# Substitutions in an antibody Fv against a PemK-like protein

The starting design was an antibody Fv whose heavy chain (HC) and light chain (LC) both sat mainly on loops of the target, a PemK-like protein. Every structure and binding outcome described here was computed rather than measured.

Target: MLISFLRKILGGPTEAPTRSGVSKKPAAPRPPAPQPRPPRHLPTRDRGRTIDYAPDLDGDADPGEIVWTWVPYEDDPSQGKDRPVLVVGRDGRTLLGLMLSSQSERDGQRNWLALGAGDWDRTQRPSWIRLDRVLEVDEDGIRREGAILDRDRFNRVAATLRSEYGWA

Starting design: VH: QVQLVQSGAEVKKPGSSVKVSCKASGYSSSLRTSSWVRQAPGQGLEWIGGIDLVYGTTNYNAKFQGRVTITVDKSTTTAYMELSSLRSEDTAVYFCARSRGFGEGVLFVVWGQGTTVTVSS VL: DIQMTQSPSSLSASVGDRVTITCKASQSIRKRLAWYQQKPGKAPKFLIYANIPSKSGVPDRFSGSGSGTDFTLTISSLQPEDFATYFCQQAYDFPATFGQGTKLEIK

Here is the predicted structure of the unmutated complex.
């Protein structure tokens, strides 16, 4: 379990090692390869679109899949947290997602829907999904942990997006 | 739509090495791992190892640790698997696959056609 | 290592039959199980993961079920092109491990 957890992130050096102690002054390291744009929060009502359950294990992440990505805090975007995110749409290579939280104080809050536990959380904590803010997530910046939300729970989320947030 | 084409069949002597290539066409950011699986005649499937195409990190089945090297040449979109110190029991069809990694495991989504490696004296 | 055991090792059936193949893991793998189809002389073809079928040409007659240690692949009405060997594989922990295969033959 511990080794499996440490390997959840496809890890390895993303940049060349810096060698202090080389006899000549070392050249500045090359900049790392361009990183995906960080996710950004948008009002869910402003991104309304048709939503259908369509997980696609052969191709790119599609609605119904839960992925992991770093999510900036809205009140301090210089900080953030790794969170599971339900894919609910896409615009080319940009995913539209709703973030999940395991914090139980979310229960009963207007903008959050209880999802229960699932395969996206190794400790099987119950999760809540945030409905009022959608994330735009660069597909290259996600980790695909293999979790798929079942059709019934996805349909509850979709119905709420249609009835309360102007989705189709 | 990733398609994988592997190098041709090889006949090798015990103690030698083989290097199998796997050229990809098409693109998928979600299939970030190039993996290798083999199948001995009349037998099941055995995972050899894989490489993350973004970070270059390798993960090998302990059975092959020390004998296998998996590399990628991004300029030609070609992955390579080299197996050294060959034995007759290494006779198999070697498949490459484009895979999804899950931190703890791997899913083999797109497969190459296979490369037959025969080890005989 | 997680051992995967398939049953039966071979199976004879007629076109139109309902066929089930089982796969048992030596420990819980939750729903992280894949199914592959392999025809003679060909590479395996990805069919199903976590009981969700691939969108790439997997007919509706194929379905997966199970969680934990016990999993089933079902073909609801067997067709001539379905005669092949089927493998399960766990995607839960390294090393990736496969069941020994189930050869499905025409009766």
């Amino acid at each position: 379990m511990l080794i499996s957890f440490l390997r959840k992130i496809l890890g390895g050096p993303t940049e060349a090692p810096t060698r202090s102690g080389v006899s000549k002054k070392p050249a500045a390291p090359r900049p790392p390869a361009p990183q995906p744009r960080p996710p950004r929060h948008l009002p869910t009502r402003d991104r309304g679109r048709t939503i259908d359950y369509a997980p696609d294990l052969d191709g790119d992440a599609d609605p119904g899949e839960i992925v992991w990505t770093w999510v900036p805090y809205e009140d301090d975007p210089s900080q953030g947290k790794d969170r599971p995110v339900l894919v609910v749409g896409r615009d080319g290579r940009t995913l539209l997602g709703l973030m999940l939280s395991s914090q139980s104080e979310r229960d009963g809050q207007r903008n959050w829907l209880a999802l229960g536990a699932g395969d996206w959380d190794r400790t099987q904590r119950p999760s809540w999904i945030r409905l009022d803010r959608v994330l735009e997530v660069d597909e290259d910046g996600i980790r695909r942990e293999g979790a798929i939300l079942d059709r019934d729970r996805f349909n509850r989320v979709a119905a709420t997006l249609r009835s309360e947030y102007g989705w189709a | 739509q990733v398609q994988l084409v592997q190098s041709g069949a090889e006949v090798k002597k015990p103690g030698s090495s083989v290097k199998v290539s796997c050229k990809a066409s098409g693109y998928s950011s979600s299939l970030r791992t190039s993996s290798w699986v083999r199948q001995a005649p009349g037998q099941g499937l055995e995972w050899i190892g894989g490489i993350d195409l973004v970070y270059g990190t390798t993960n090998y089945n302990a059975k092959f640790q020390g004998r296998v090297t998996i590399t990628v040449d991004k300029s030609t979109t070609t992955a390579y698997m080299e197996l050294s110190s060959l034995r007759s029991e290494d006779t198999a069809v070697y498949f490459c696959a484009r895979s999804r990694g899950f931190g703890e495991g791997v899913l083999f989504v797109v497969w190459g056609q296979g490369t037959t490696v025969t080890v005989s004296s | 290592d997680i051992q995967m055991t398939q049953s039966p090792s071979s199976l004879s059936a007629s076109v139109g039959d309902r066929v089930t193949i089982t796969c048992k893991a030596s420990q819980s793998i939750r729903k992280r199980l894949a199914w592959y189809q392999q025809k003679p002389g060909k590479a395996p073809k990805f069919l199903i993961y976590a009981n969700i079928p691939s969108k790439s040409g997997v007919p509706d007659r194929f379905s997966g079920s199970g969680s934990g240690t016990d999993f089933t692949l079902t073909i609801s009405s067997l067709q001539p092109e379905d005669f092949a060997t089927y493998f399960c594989q766990q995607a839960y922990d390294f090393p990736a491990t496969f069941g020994q295969g189930t050869k499905l033959e025409i009766k």

Numbering is sequential along each chain, and residues without an HC or LC prefix are the target's. LC CDR2 and nearby framework covered the loop around Leu57 and Asp58, while LC Arg30 paired with Asp119. HC Arg100 reached Glu65, and HC Ser30 hydrogen-bonded to Arg144 and the Gly59 backbone. This design was the first reference, meaning the best design so far.

1. When HC Arg100Lys was introduced into the reference, predicted binding declined. The CDR3 arginine had formed a salt bridge with Glu65 and a hydrogen bond to the Leu57 backbone, despite lying against the like-charged Arg144. The lysine design could not be placed reliably, suggesting that charge alone did not replace arginine's branched hydrogen-bonding group.

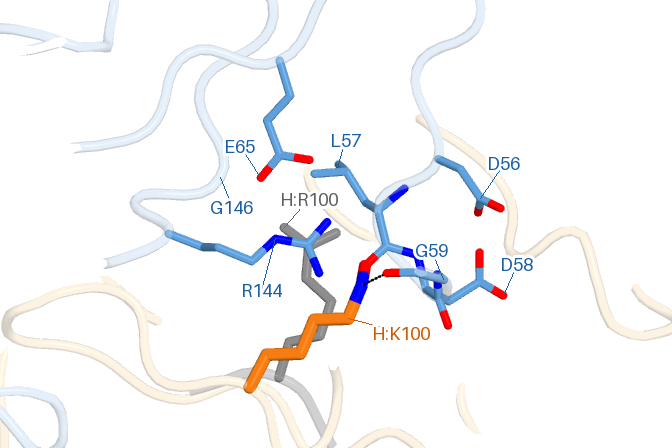
HC Arg100Lys near Leu57, Glu65 and Arg144, with the old side chain gray, the new one orange and target residues blue. In every panel, a dashed line is a polar contact in that particular model; only those that persist from model to model count as bonds in the text.

2. HC Arg32Tyr with HC Phe102Lys severely compromised predicted affinity. The original residues, in CDR1 and CDR3, had only grazed the target, the arginine at Asp140 and Ile142, the phenylalanine at Lys8 and Arg144 through Gly146. No dependable pose emerged, and neither substitution could be blamed alone.

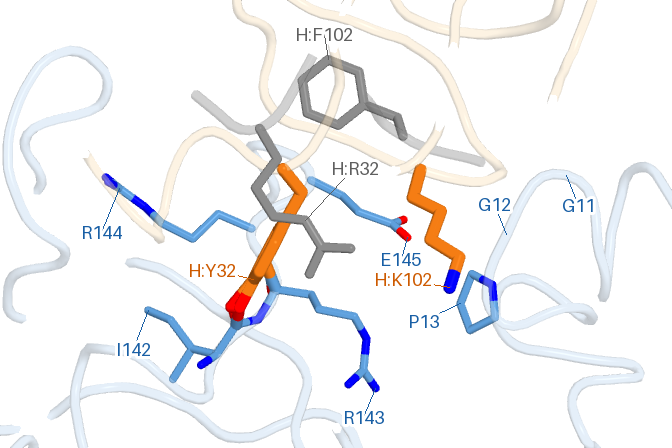
HC Arg32Tyr and HC Phe102Lys with Ile142, Arg143, Arg144 and Glu145.

3. The effect of HC Arg32Ile with HC Phe102His was to weaken modelled binding. Placement was again uncertain. Since both pairs of replacements fared poorly, at least one original side chain probably mattered more than its faint contacts implied.

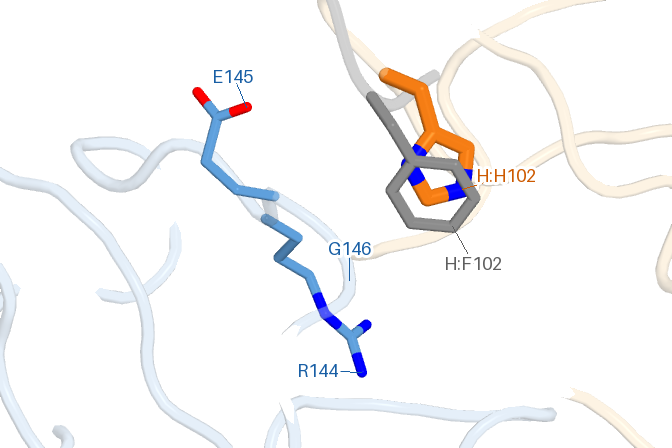
HC Phe102His laid onto the earlier design's pose, beside Arg144, Glu145 and Gly146.

4. When LC Arg30Leu and LC Lys31Ser were introduced into CDR1, predicted binding improved greatly, and this design became the reference. Leucine gave up the Asp119 salt bridge but still packed against Asp119 and Gln124. LC Ser31 hydrogen-bonded through its backbone to Asp119, whereas the lysine had lacked a steady partner. The pose shifted: LC Tyr49 bonded to the Gly146 backbone, LC Ile52 met Pro55, and HC Ser30 lost its contacts. Shorter, neutral side chains may have seated the loop better, though their separate effects were unknown.

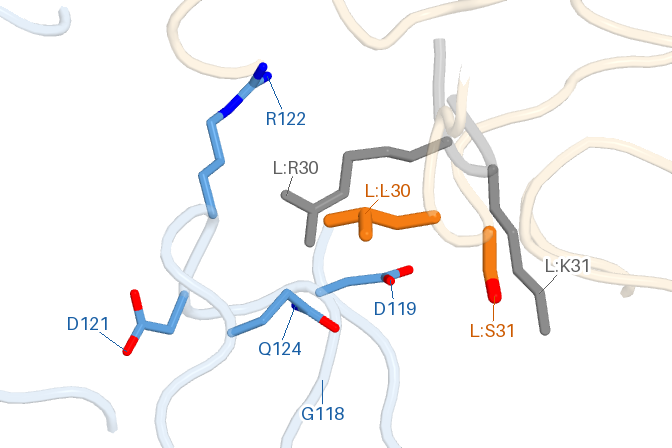
LC Arg30Leu and LC Lys31Ser beside Asp119, Arg122 and Gln124.

5. HC Thr57Leu with LC Ala50Lys, each in its chain's CDR2, sharply reduced computed affinity. The threonine had made no lasting contact, and the alanine had just brushed Ile148. Lysine may have crowded that spot, but this paired change gave no reliable pose to confirm it.

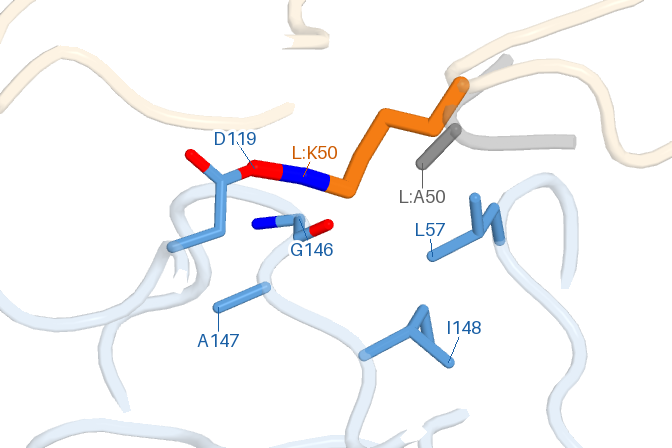
LC Ala50Lys with Leu57, Asp119 and Ile148.

6. What LC Arg32Lys did to predicted binding was strengthen it, and it was carried forward. The CDR1 arginine had bonded to the Asp119 and Glu145 backbones while close to the positive Arg122. Lysine kept the Asp119 bond and packed against that residue, plausibly easing repulsion from Arg122. As the Fv moved, HC Ser30 recovered its hydrogen bonds, HC Arg32 bonded to the Ile142 backbone, and LC Ile52 left Pro55.

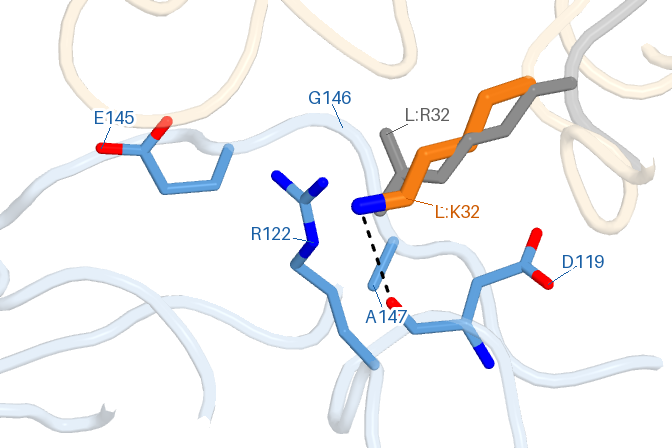
LC Arg32Lys near Asp119, Arg122 and Glu145.

7. With HC Leu53Ala introduced, modelled binding improved, giving a new reference. Neither side chain at this CDR2 position touched the target steadily, so the benefit was probably indirect. In the shifted pose, HC Arg32 bonded to the Asp140 backbone and HC Arg98 to the Asp58 and Gly59 backbones. HC Arg100 no longer lay close to Arg144, although HC Ser30 lost its hydrogen bonds.

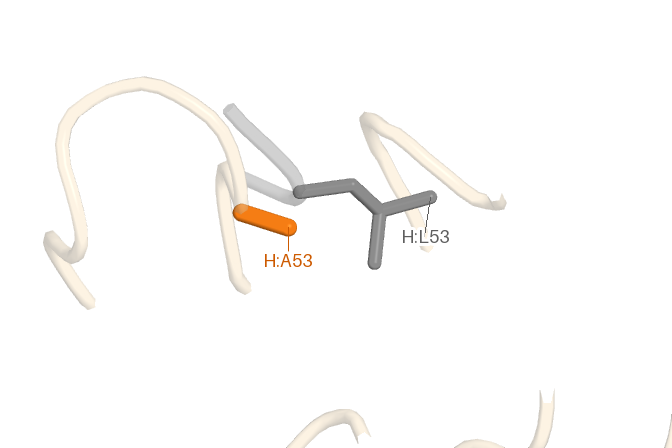
HC Leu53Ala, with the old binder laid onto the new pose and no target residue near enough to draw.

8. HC Ser28Thr with HC Gly101Ser compromised predicted affinity. In CDR1, threonine skimmed Asp60 where serine had made no steady contact. In CDR3, HC Ser101 kept a backbone bond to Glu145, but the pose moved and HC Arg98 lost its Gly59 bond. Losing glycine's flexibility may have contributed.

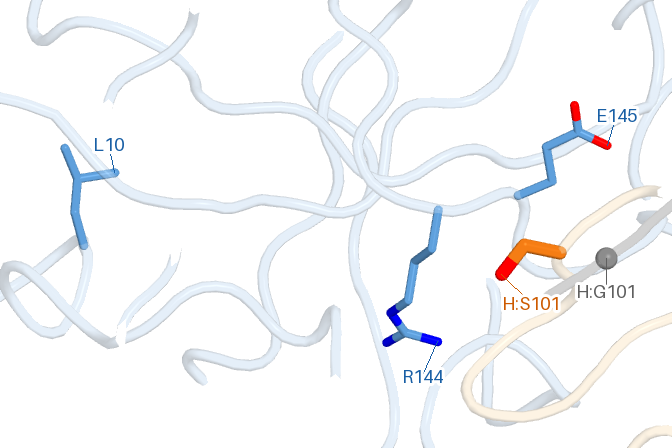
HC Gly101Ser beside Leu10, Arg144 and Glu145.

9. The net effect of HC Val106Ala with LC Ile52Tyr was to leave computed binding about as it was, so the reference stood. The HC CDR3 position had no steady contact either way. In LC CDR2, tyrosine kept isoleucine's packing against Ile148 but not Leu57, a loss perhaps offset by a new bond from the LC Ser56 backbone to Asp58.

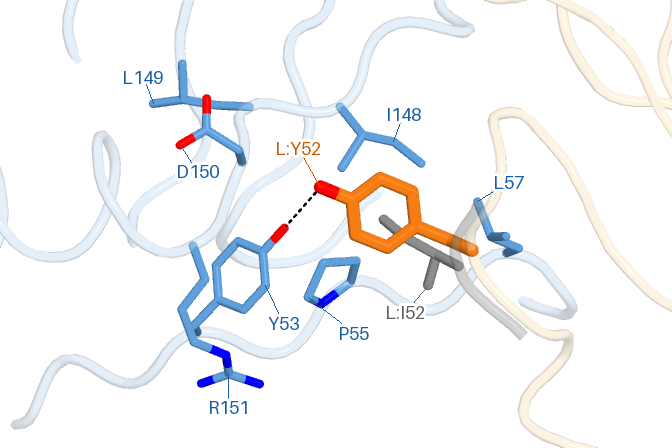
LC Ile52Tyr with Pro55, Leu57 and Ile148.

10. When HC Tyr55Phe and HC Gly101Ile entered the reference, predicted binding declined. The CDR2 ring still lay against Arg143 and added Gly141, while isoleucine met Arg144 and retained a backbone bond to Glu145. The LC Ser56 backbone gained a bond to Asp58, but LC Tyr49 lost its bond to Gly146. The added packing apparently did not compensate for the altered pose.

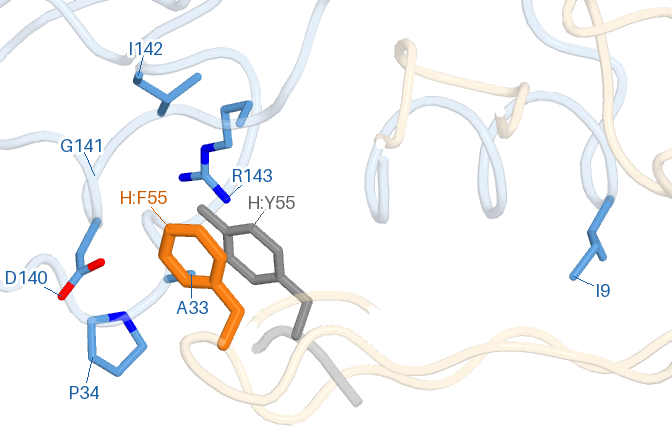
HC Tyr55Phe near Gly141, Ile142 and Arg143.

11. HC Ser34Val in CDR1 with LC Phe94Glu in CDR3 lowered expected affinity. Neither position had engaged the target steadily, and afterwards only the glutamate grazed Lys25. The likelier cost lay in the shifted pose: HC Arg98 lost its bonds to Asp58 and Gly59, HC Arg100 lost one to Asp56 and neared Arg144, and HC Glu104 approached the like-charged Glu145.

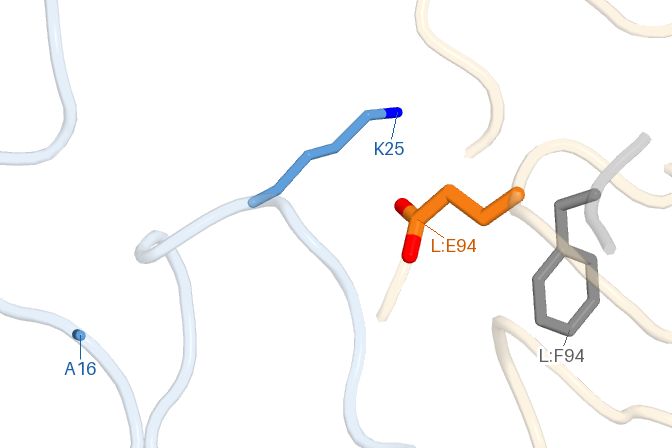
LC Phe94Glu with Ala16 and Lys25.

12. What HC Thr33Tyr did to modelled binding was weaken it. The CDR1 threonine had no stable contact, and tyrosine only skimmed Ile142 through Arg144. Its bulk appeared to displace the Fv, which lost the hydrogen bonds from HC Arg98 to Gly59 and from HC Gly101 to Glu145.

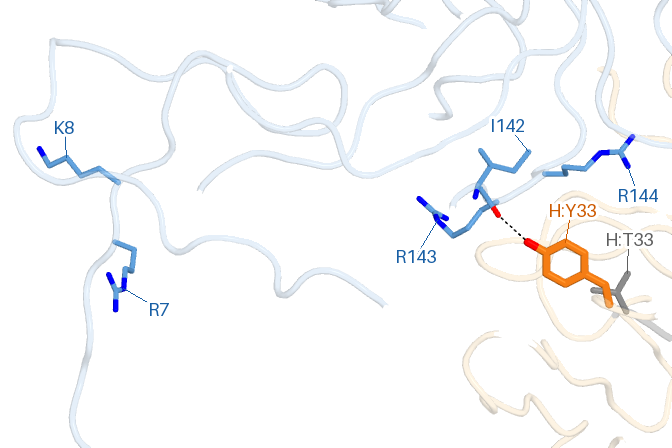
HC Thr33Tyr beside Ile142, Arg143 and Arg144.

13. When HC Thr57Lys was introduced, predicted binding held roughly steady, and the reference was kept. The pose moved, but neither residue engaged the target consistently, which suggested that this CDR2 position lay outside the interface.

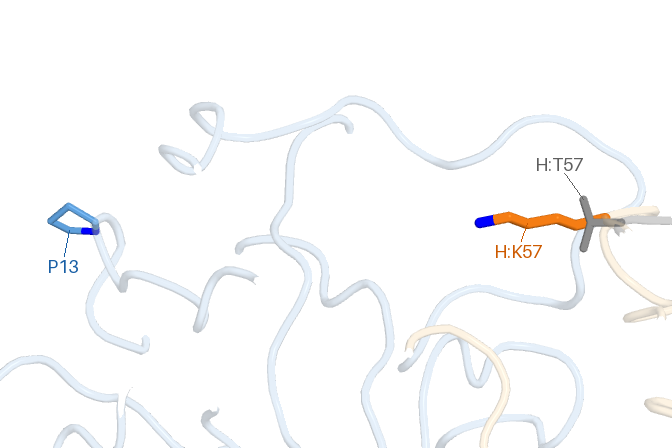
HC Thr57Lys with Pro13.

14. HC Glu104Tyr compromised computed affinity. The CDR3 glutamate had rested against Arg122 and Arg144, forming a salt bridge with the latter. Tyrosine packed against Lys8, Lys24, Lys25 and Arg122, and HC Tyr55 reached Pro31, but the bridge was gone. HC Arg100 neared Arg144 and lost its Asp56 bond and Glu145 packing, while HC Arg98 lost its Gly59 bond. The negative charge had probably helped organize this arginine-rich region.

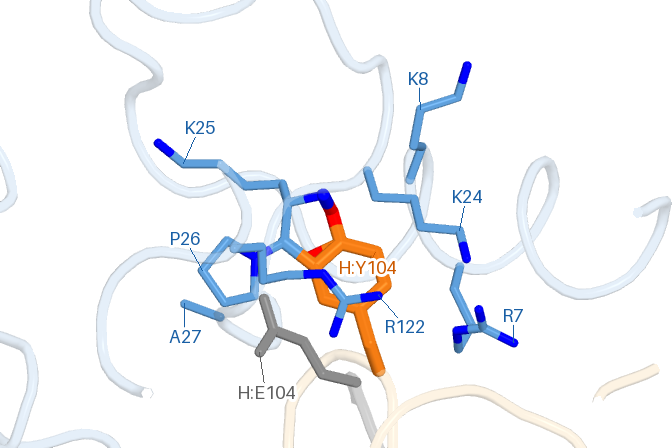
HC Glu104Tyr near Lys8, Lys24, Lys25 and Arg122, with the old binder laid onto the new pose.

Design 7 was the best overall, carrying LC Arg30Leu, LC Lys31Ser, LC Arg32Lys and HC Leu53Ala. It was predicted to bind far better than the start, with a confidently modelled interface.

Final design: VH: QVQLVQSGAEVKKPGSSVKVSCKASGYSSSLRTSSWVRQAPGQGLEWIGGIDAVYGTTNYNAKFQGRVTITVDKSTTTAYMELSSLRSEDTAVYFCARSRGFGEGVLFVVWGQGTTVTVSS VL: DIQMTQSPSSLSASVGDRVTITCKASQSILSKLAWYQQKPGKAPKFLIYANIPSKSGVPDRFSGSGSGTDFTLTISSLQPEDFATYFCQQAYDFPATFGQGTKLEIK

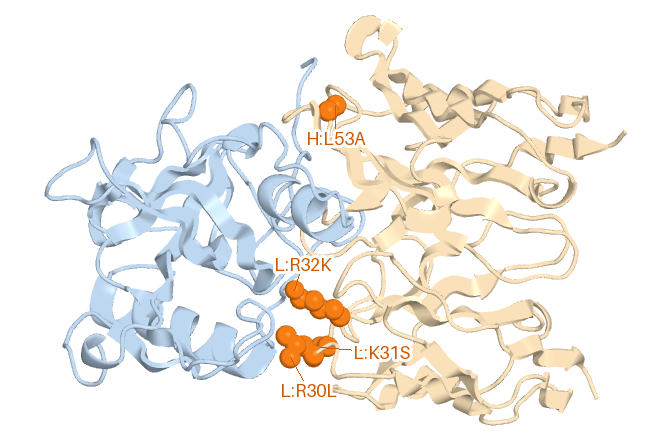
The whole final complex, with the target pale blue, the binder pale orange and side chains that differ from the start as orange spheres.

The predictions favored arginines that hydrogen-bonded to the target's loop backbones: HC Arg98 and HC Arg100 along Asp56 through Gly59, and HC Arg32 at Asp140 and Ile142. Complementary charges accompanied them, with HC Arg100 bridging to Glu65 and Glu145, HC Glu104 to Arg144, and LC Asp93 to Arg122. Hydrophobic LC Phe46, LC Tyr49 and LC Ile52 covered Leu57, while the small, polar LC Ser54 and LC Ser56 bonded to Asp58. Near Asp119, the favored combination was neutral LC Leu30 and LC Ser31 with lysine rather than arginine at LC position 32.

The predictions also favored small residues at HC positions 33 and 53. On the weaker evidence of paired substitutions, they favored keeping HC Gly101, HC Phe102 and LC Ala50. They disfavored lysine at HC position 100, like charges facing each other, and bulk that added packing at the expense of backbone hydrogen bonds.